Mutating a nanobody against an ABM domain-containing protein

The target was an ABM domain-containing protein from Actinomycetota, possibly a single domain of a longer chain.

Target sequence: MFMDKVTTTRDAAEDVWRESRLLDDPPDSLLALLSWEEDGQVTTVSVWESAADRGQVAADRMLPLFERGVLGERHGSPHPVETVRIYLRP

Starting nanobody (VHH) sequence: QVQLQESGGGLVQPGGSLRLSCAASGSTEGIDLMGWYRQVPGKERELVATIRKSGRTRFADSARGRFTISRGNAKNTVYLQMNNLKPEDTAVYYCWSWDVSEFYYPTWGQGTQVTVSS

Here is the predicted structure of the unmutated complex.
Amino acid sequence: MFMDKVTTTRDAAEDVWRESRLLDDPPDSLLALLSWEEDGQVTTVSVWESAADRGQVAADRMLPLFERGVLGERHGSPHPVETVRIYLRP
Amino acid sequence: QVQLQESGGGLVQPGGSLRLSCAASGSTEGIDLMGWYRQVPGKERELVATIRKSGRTRFADSARGRFTISRGNAKNTVYLQMNNLKPEDTAVYYCWSWDVSEFYYPTWGQGTQVTVSS
């Protein structure tokens, strides 16, 4: 499994959700997505089957958005997440 | 993880040319997309041009025909050749890059000033 964490403004997070369609049409490789707002910012944690599967979804969905300038304005800074323990109850 | 260093900005007369360079360092082998935005003070940044790892390019309408974008072989350097410059091209030009590991947001350079005096 692979996990990442990103903190952004609310507007940036909503733009990503709308354009990437991750919530509306979640890829099979997206195992979990948790998002919350704290101090006017939105933090999102996503768990993927693998880093490679995450990269494929990025190439399929995110690259065209940046290439066309749909996303690409200044947003919050992503923070790479080191390996953590994950327990998913059956 | 990727650092971008821009160069080549400066002062030029209308009708002149400038070549901007952006050198990427760090974990550069995965970079899928690089390009340029520009920003006039008090306005939002606007896309100028992009180039894929494959070499495929895309231009904003304001840049098409006057600007070209190219990628240096093996060096992860991107060039923006700007010809027939006009006063309205005056802006801070930002290099940026994106790869699949960044997913949500690109990496930005510090910007380089281009000034076209009328």
């Amino acid at each position: 499994m692979f996990m990442d964490k990103v903190t952004t403004t609310r507007d940036a997070a909503e733009d990503v959700w709308r354009e990437s369609r991750l919530l509306d049409d979640p890829p099979d490789s997206l195992l979990a997505l948790l998002s919350w707002e704290e101090d006017g910012q939105v933090t999102t944690v996503s768990v993927w089957e693998s880093a490679a599967d995450r990269g494929q979804v990025a190439a399929d969905r995110m690259l065209p958005l940046f290439e066309r300038g749909v996303l690409g304005e200044r947003h919050g800074s992503p923070h790479p997440v080191e390996t953590v323990r994950i327990y998913l109850r059956p | 993880q990727v650092q971008l260093q821009e160069s080549g900005g400066g002062l030029v007369q209308p009708g002149g040319s400038l070549r901007l360079s952006c050198a990427a360092s760090g974990s550069t082998e995965g970079i899928d997309l690089m390009g340029w935005y520009r920003q006039v003070p008090g306005k939002e940044r606007e896309l100028v041009a992009t180039i894929r790892k494959s070499g495929r390019t895309r231009f904003a309408d304001s840049a098409r025909g006057r600007f070209t974008i190219s990628r240096g072989n093996a060096k992860n350097t991107v060039y923006l050749q700007m010809n027939n410059l006009k006063p309205e091209d005056t802006a801070v030009y930002y290099c940026w890059s994106w790869d699949v590991s960044e997913f949500y947001y690109p990496t930005w350079g510090q910007g380089t000033q281009v000034t076209v005096s009328s």

The site centred on a helical stretch of the target from Arg54 to Arg68, where nonpolar Ala58, Met62, Leu63 and Phe66 lay alongside acidic Glu67, and it extended onto nearby strands and loops. Residues are numbered sequentially along each chain, not by an antibody scheme, and all mutations were in the binder. The structures and binding effects described here were computed, not measured. Each mutant was made from and compared with the reference, the best design so far, which at first was the starting nanobody.

1. R58D and Y105N changed CDR2 and CDR3. Arg58 had packed against target Glu67 and Arg68, and Tyr105 against target Val6, Thr8, Ala12 and His75. The mutant scored about level with the reference and was not kept. Asp58 sat near the like charge of target Glu67, while Asn105 hydrogen-bonded to the target backbone at His75 and Gly76. Repulsion and new polar contacts may have cancelled out.

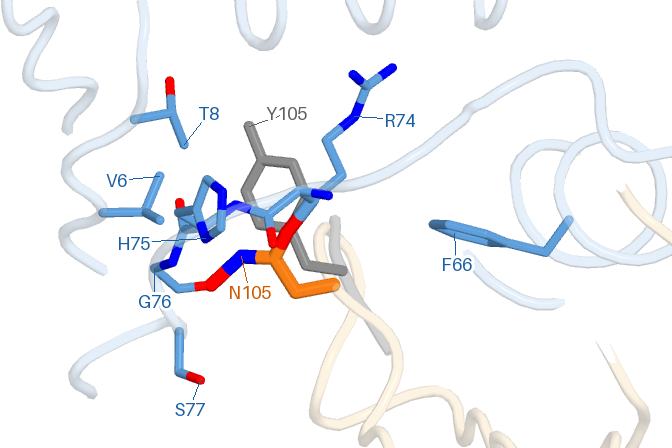
Y105N near target Val6, His75 and Gly76, with the old side chain gray, the new one orange and target residues blue. Dashes in these pictures mark polar contacts in a single prediction; the text follows the consensus of the predictions, so the two can differ.

2. S101Y, F103D and Y105N all fell in CDR3. The backbone of Ser101 had bonded to target Arg54, Phe103 had nestled among target Leu22, Trp48, Arg54, Val57, Ala58 and Met62, and Tyr105 had the partners just described. The result was a predicted loss. No reliable binding arrangement emerged, but an aspartate would plausibly be costly to bury in the largely nonpolar pocket around Phe103.

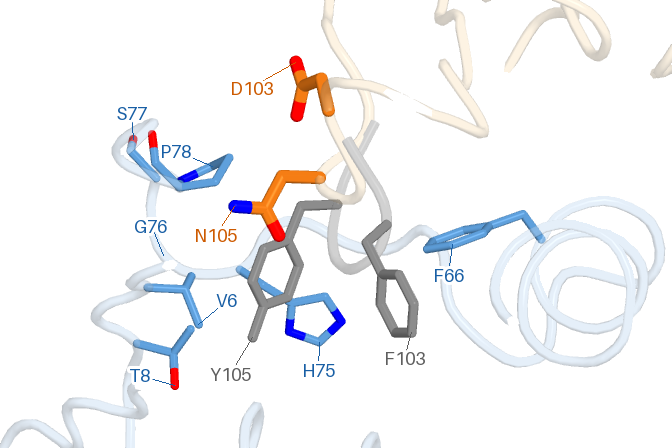
F103D and Y105N laid onto the reference pose, with target Val6, Phe66 and His75.

3. D32G and L33D in CDR1 came with F103I. Asp32 had grazed target Leu63, Leu33 had rested on target Phe66 and Glu67, and Phe103 had occupied its pocket. This mutant came out far behind in the prediction and could not be placed with confidence. An acid beside target Glu67 and a less well filled pocket were both possible causes.

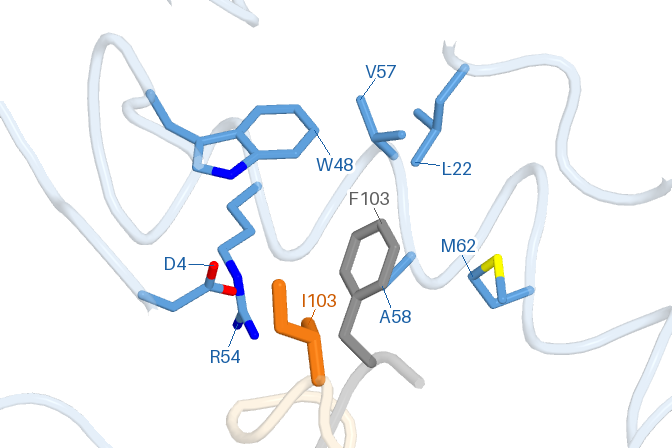
F103I laid onto the reference pose, among target Leu22, Trp48 and Met62.

4. W96Y and Y105T replaced Trp96, which had leaned on target Phe66, and Tyr105, which had reached target Val6, Thr8, Ala12 and His75. A large predicted loss followed, with no dependable model of the complex. Shrinking both aromatic side chains may have removed too much packing surface, though their effects could not be separated.

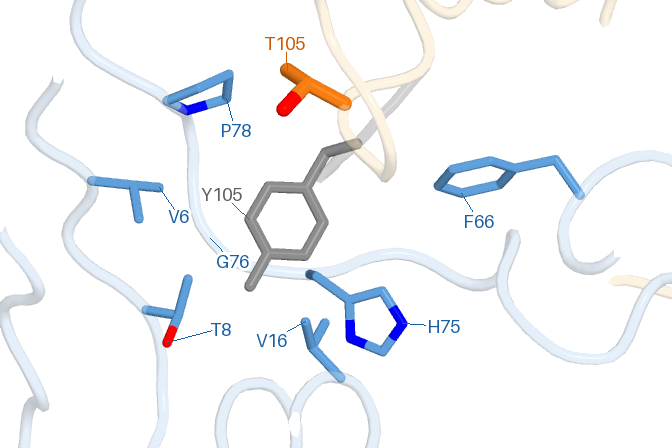
Y105T laid onto the reference pose, near target Val6, Thr8 and His75.

5. D32L and R58N altered Asp32, at the edge of target Leu63, and Arg58, which had lain along target Glu67 and Arg68. The mutant scored above the reference and replaced it, so both mutations were carried forward. Leu32 now packed against target Leu63, Asn58 hydrogen-bonded to the backbone of target Glu67, and binder Arg56 gained a salt bridge to that glutamate. Leucine probably suited its nonpolar neighbour better than aspartate had, and a neutral amide at 58 could bond without the repulsion that aspartate had brought there.

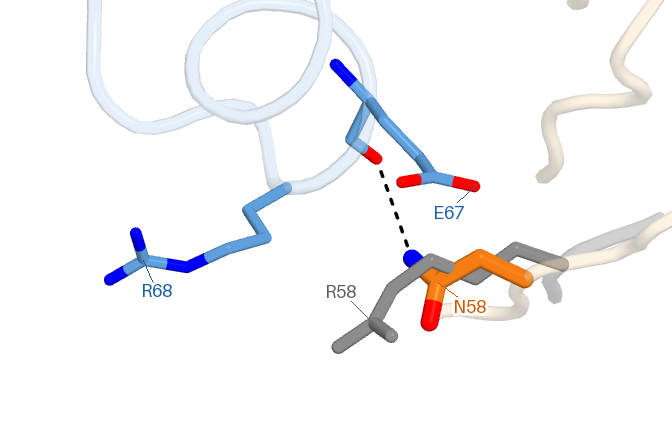
R58N beside target Glu67 and Arg68.

6. T50I and F103L changed Thr50, a CDR2 contact of target Glu67, and the pocket residue Phe103. The mutant was predicted to bind far worse, and its position on the target was uncertain. Both replacements were hydrophobic, so hydrophobicity alone seemed insufficient. Leucine may have fitted the pocket less well than a flat ring, or isoleucine may have crowded the glutamate.

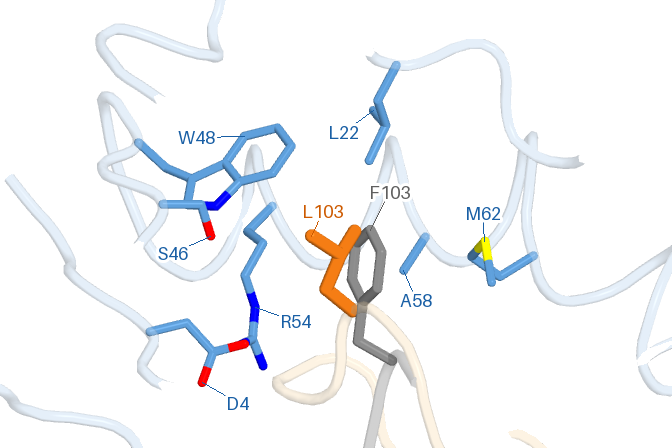
F103L among target Leu22, Trp48, Arg54 and Met62.

7. W98R and E102Y were made in CDR3. Trp98 had spanned target Ala58, Met62, Leu63 and Phe66, whereas Glu102 had no lasting partner. The pair scored below the reference. Arg98 kept target Phe66 and reached target Leu71, bonding to its backbone, and Tyr102 met target Pro78. These additions apparently did not repay the lost coverage of the helix, or the contacts that binder Thr50 and Arg56 lost with target Glu67.

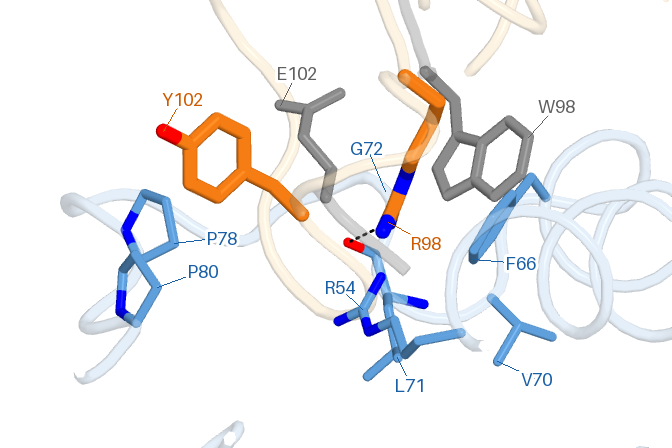
W98R and E102Y with target Phe66, Leu71 and Pro78.

8. T50Y and W98F exchanged Thr50, next to target Glu67, and Trp98, which had lain across the target helix. The predicted loss was large, and no trustworthy pose was found. Tyrosine may have been too bulky at 50, or phenylalanine too small to cover the surface that tryptophan had.

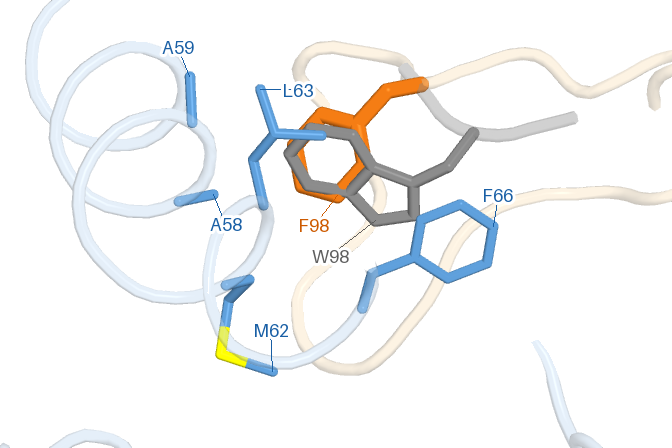
W98F against target Ala58, Met62, Leu63 and Phe66.

9. V100Q and F103E replaced Val100, which had touched target Gly55, Ala58 and Ala59, and Phe103 in the pocket. The mutant scored far below the reference. Gln100 retained only target Gly55. Glu103 formed a salt bridge with target Arg54, but it approached the negative charge of target Asp4 and reproduced none of the ring's packing. An ion pair was probably a poor trade for so much nonpolar contact.

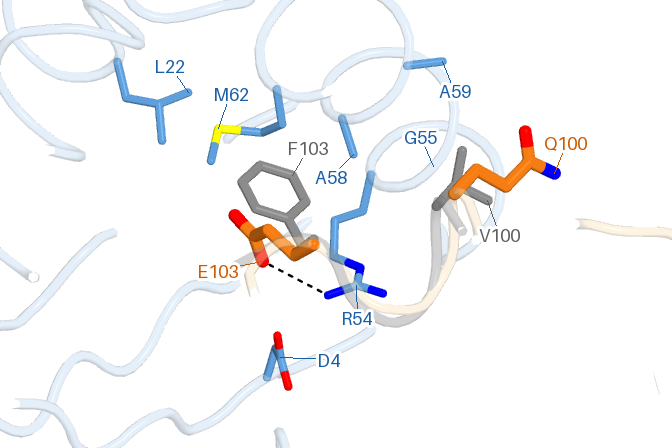
F103E and V100Q with target Asp4, Arg54 and Gly55.

10. W98L and P106Y changed Trp98, on the target helix, and Pro106, which had shared target Phe66 with it. This combination came out behind in the prediction. The binder shifted, with Leu98 touching only target Phe66. Tyr106 packed against target Phe66, Gly72 and Glu73 and bonded to the glycine's backbone. As in mutant 7, added contact with the target loop did not seem to make up for reduced contact with the helix.

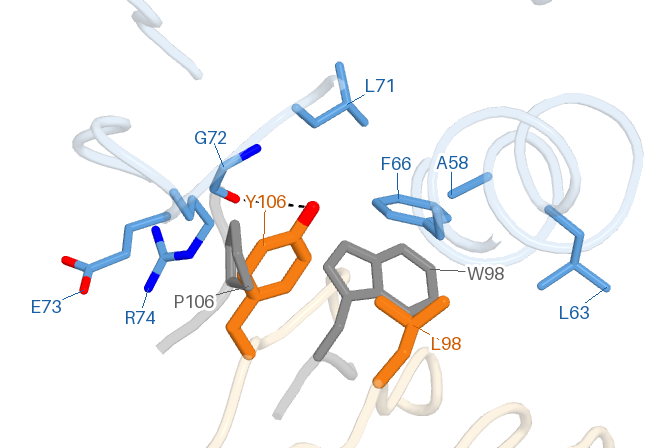
W98L and P106Y with target Leu63, Phe66, Gly72 and Glu73.

11. Y105D and P106R altered adjacent CDR3 residues. In the current reference, Tyr105 had contacted target Val6, Thr8 and the run from Arg74 to Ser77, and Pro106 had touched target Phe66. The mutant was predicted to bind better and became the reference. Asp105 lay against target Gly76 and hydrogen-bonded to target Ser77. Arg106 kept target Phe66 and bonded to the backbone of target Gly72, while binder Tyr104 gained target Pro78. The loop's polar groups probably suited these hydrogen-bonding partners, though neither mutation was tested alone.

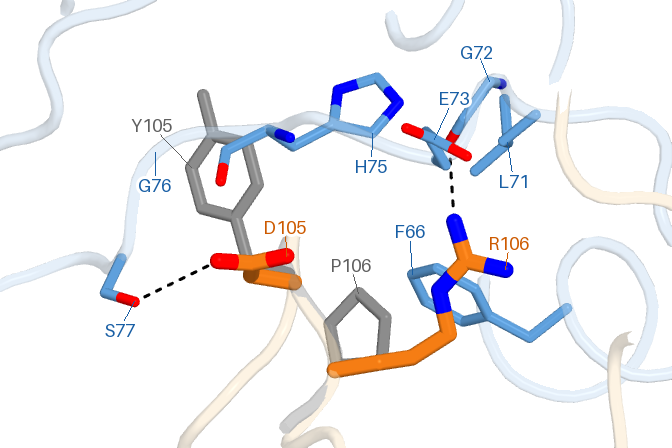
Y105D and P106R with target Phe66, Gly72, Gly76 and Ser77.

12. T50S and F103I replaced Thr50, against target Glu67, and Phe103, now among target Leu22, Trp48, Arg54, Ala58 and Met62. The outcome was a predicted loss. Ser50 bonded to the backbone of target Glu67, but Ile103 reached only target Arg54 and Met62. The shorter, branched side chain likely left part of the pocket empty.

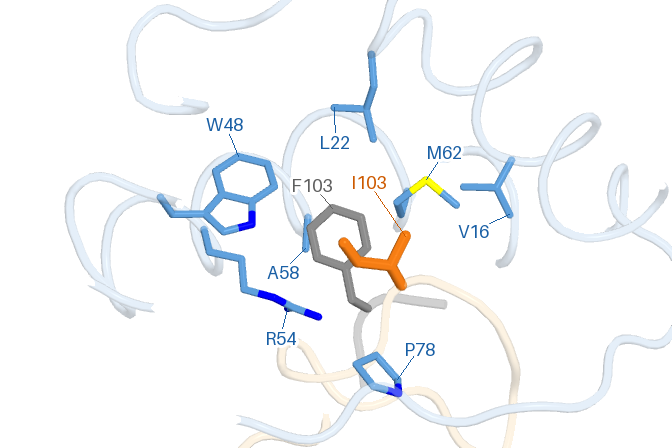
F103I with target Leu22, Trp48, Arg54 and Met62.

13. R56N and F103Y changed Arg56 in CDR2, which by now only brushed target Glu67, and the pocket ring of Phe103. The mutant was predicted to bind worse. Asn56 had no persistent contact, and Tyr103 kept target Arg54, Ala58 and Met62 but not Leu22 or Trp48. The added hydroxyl may have kept the ring from seating fully, although removing a positive charge near target Glu67 could also have mattered.

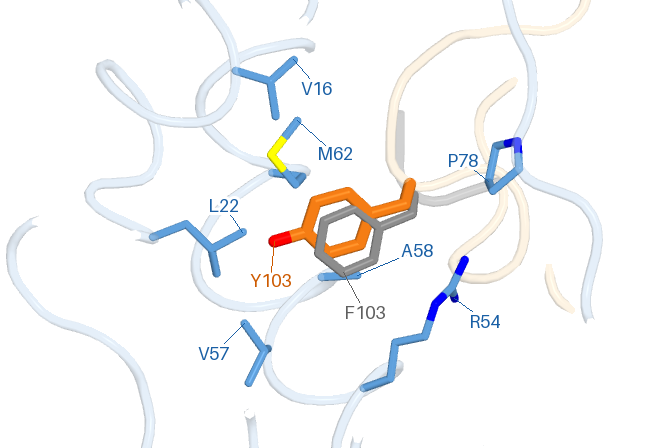
F103Y with target Leu22, Arg54, Ala58 and Met62.

14. Y104K and D105N replaced Tyr104, which had rested on target Val6, Val16 and Pro78, and Asp105, the partner of target Gly76 and Ser77. The prediction put this mutant far behind. The binder moved, leaving Lys104 skimming target Ser77 and Pro78 and Asn105 bonded to target Arg54. Since asparagine at 105 had appeared tolerable in mutant 1, losing the ring from a nonpolar patch was the likelier cause.

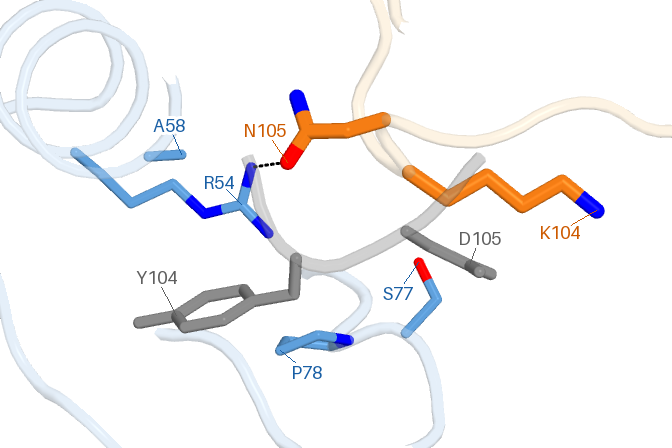
Y104K and D105N near target Arg54, Ser77 and Pro78, with the old binder laid onto the new pose.

15. L32I and T50S altered Leu32, against target Leu63, and Thr50, against target Glu67. Predicted binding was essentially unchanged, and the reference stayed. Both new residues kept those partners, and Ser50 added a bond to the glutamate's backbone. Similar side chains seemed acceptable at both positions, which pointed to F103I as the more probable source of the loss in mutant 12.

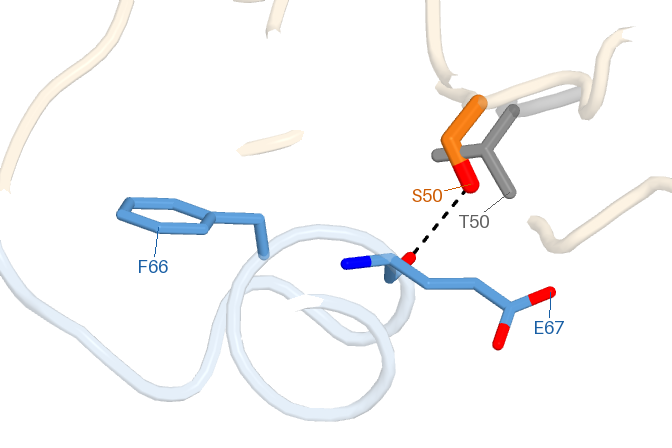
T50S beside target Phe66 and Glu67.

16. L33P and R52V changed Leu33, which had covered target Phe66 and Glu67, and Arg52 in CDR2, which had touched target Leu63 and formed a salt bridge with target Glu67. The mutant scored far below the reference and had no well-defined place on the target. Valine could not supply the salt bridge, and proline may have distorted CDR1, but there were no contacts from which to judge.

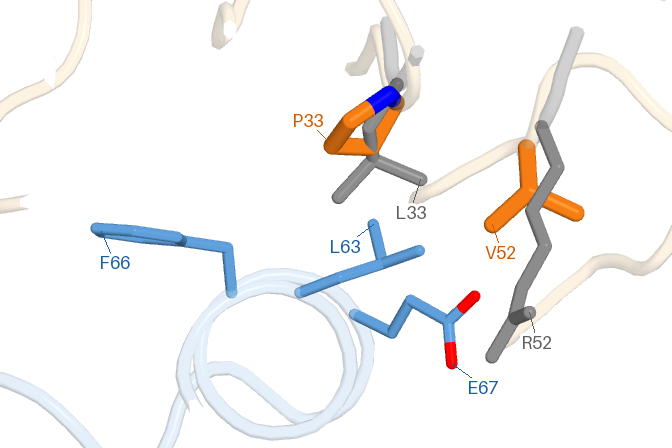
L33P and R52V with target Leu63, Phe66 and Glu67.

17. D99S, V100P and S101D rewrote a short run of CDR3. Asp99 had lacked a stable contact, Val100 had packed against target Gly55, Ala58 and Ala59, and Ser101 by now only grazed target Arg54 and Pro78. A predicted gain made this mutant the reference. Ser99 still had no regular partner, Pro100 touched only target Gly55, and the backbone of Asp101 bonded to target Arg54. Binder Leu33 also gained target Leu63. The contacts did not fully explain the gain. Proline may have steadied the loop, and aspartate may have been attracted to the nearby arginine.

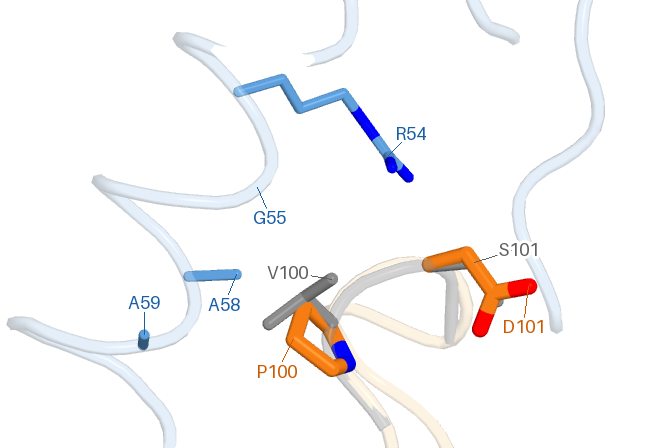
V100P and S101D with target Arg54, Gly55, Ala58 and Ala59.

18. F103R and Y104N replaced Phe103, in its pocket, and Tyr104, on target Val6, Val16 and Pro78. The mutant came out behind in the prediction. In a shifted pose, Arg103 scarcely reached target Pro80, Asn104 held no consistent contact, and binder Asp101 lost its bond to target Arg54. Polar side chains presumably could not anchor CDR3 on these nonpolar surfaces.

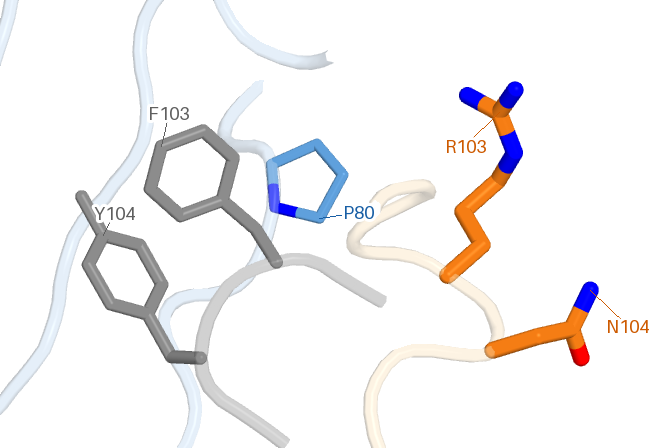
F103R and Y104N near target Pro80, with the old binder laid onto the new pose.

The best design overall was mutant 17, which carried D32L, R58N, D99S, V100P, S101D, Y105D and P106R. It was predicted to bind far better than the starting nanobody, and its interface was modelled with confidence.

Final sequence: QVQLQESGGGLVQPGGSLRLSCAASGSTEGILLMGWYRQVPGKERELVATIRKSGRTNFADSARGRFTISRGNAKNTVYLQMNNLKPEDTAVYYCWSWSPDEFYDRTWGQGTQVTVSS

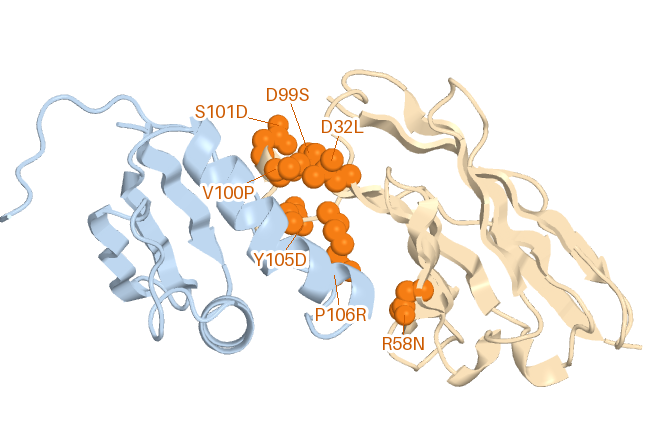
The final complex, with the target pale blue, the binder pale orange and the side chains that differ from the start as orange spheres.

Against this target, the predictions favored an aromatic core in the binder's CDR3: Trp96 on target Phe66, Trp98 across the helix, Phe103 in the pocket by target Leu22 and Trp48, and Tyr104 on target Val6, Val16 and Pro78. Every mutant that replaced one of these fell behind, even with another aromatic residue, although each also carried other mutations. In CDR1, the predictions favored aliphatic side chains at 32 and 33, facing target Leu63 and Phe66.

Around that core, the preferred contacts were mostly polar. Target Glu67 was met by binder Arg52, a neutral amide at 58 and a small hydroxyl-bearing residue at 50. The target loop from Gly72 to Ser77 took hydrogen bonds from binder Asp105 and Arg106 and a salt bridge from framework Arg45, while binder Pro100 and Asp101 sat by target Gly55 and Arg54. The predictions argued against shrinking the core rings or making them polar, placing acids or bulky replacements beside target Glu67, and giving up coverage of the helix for contacts at the rim.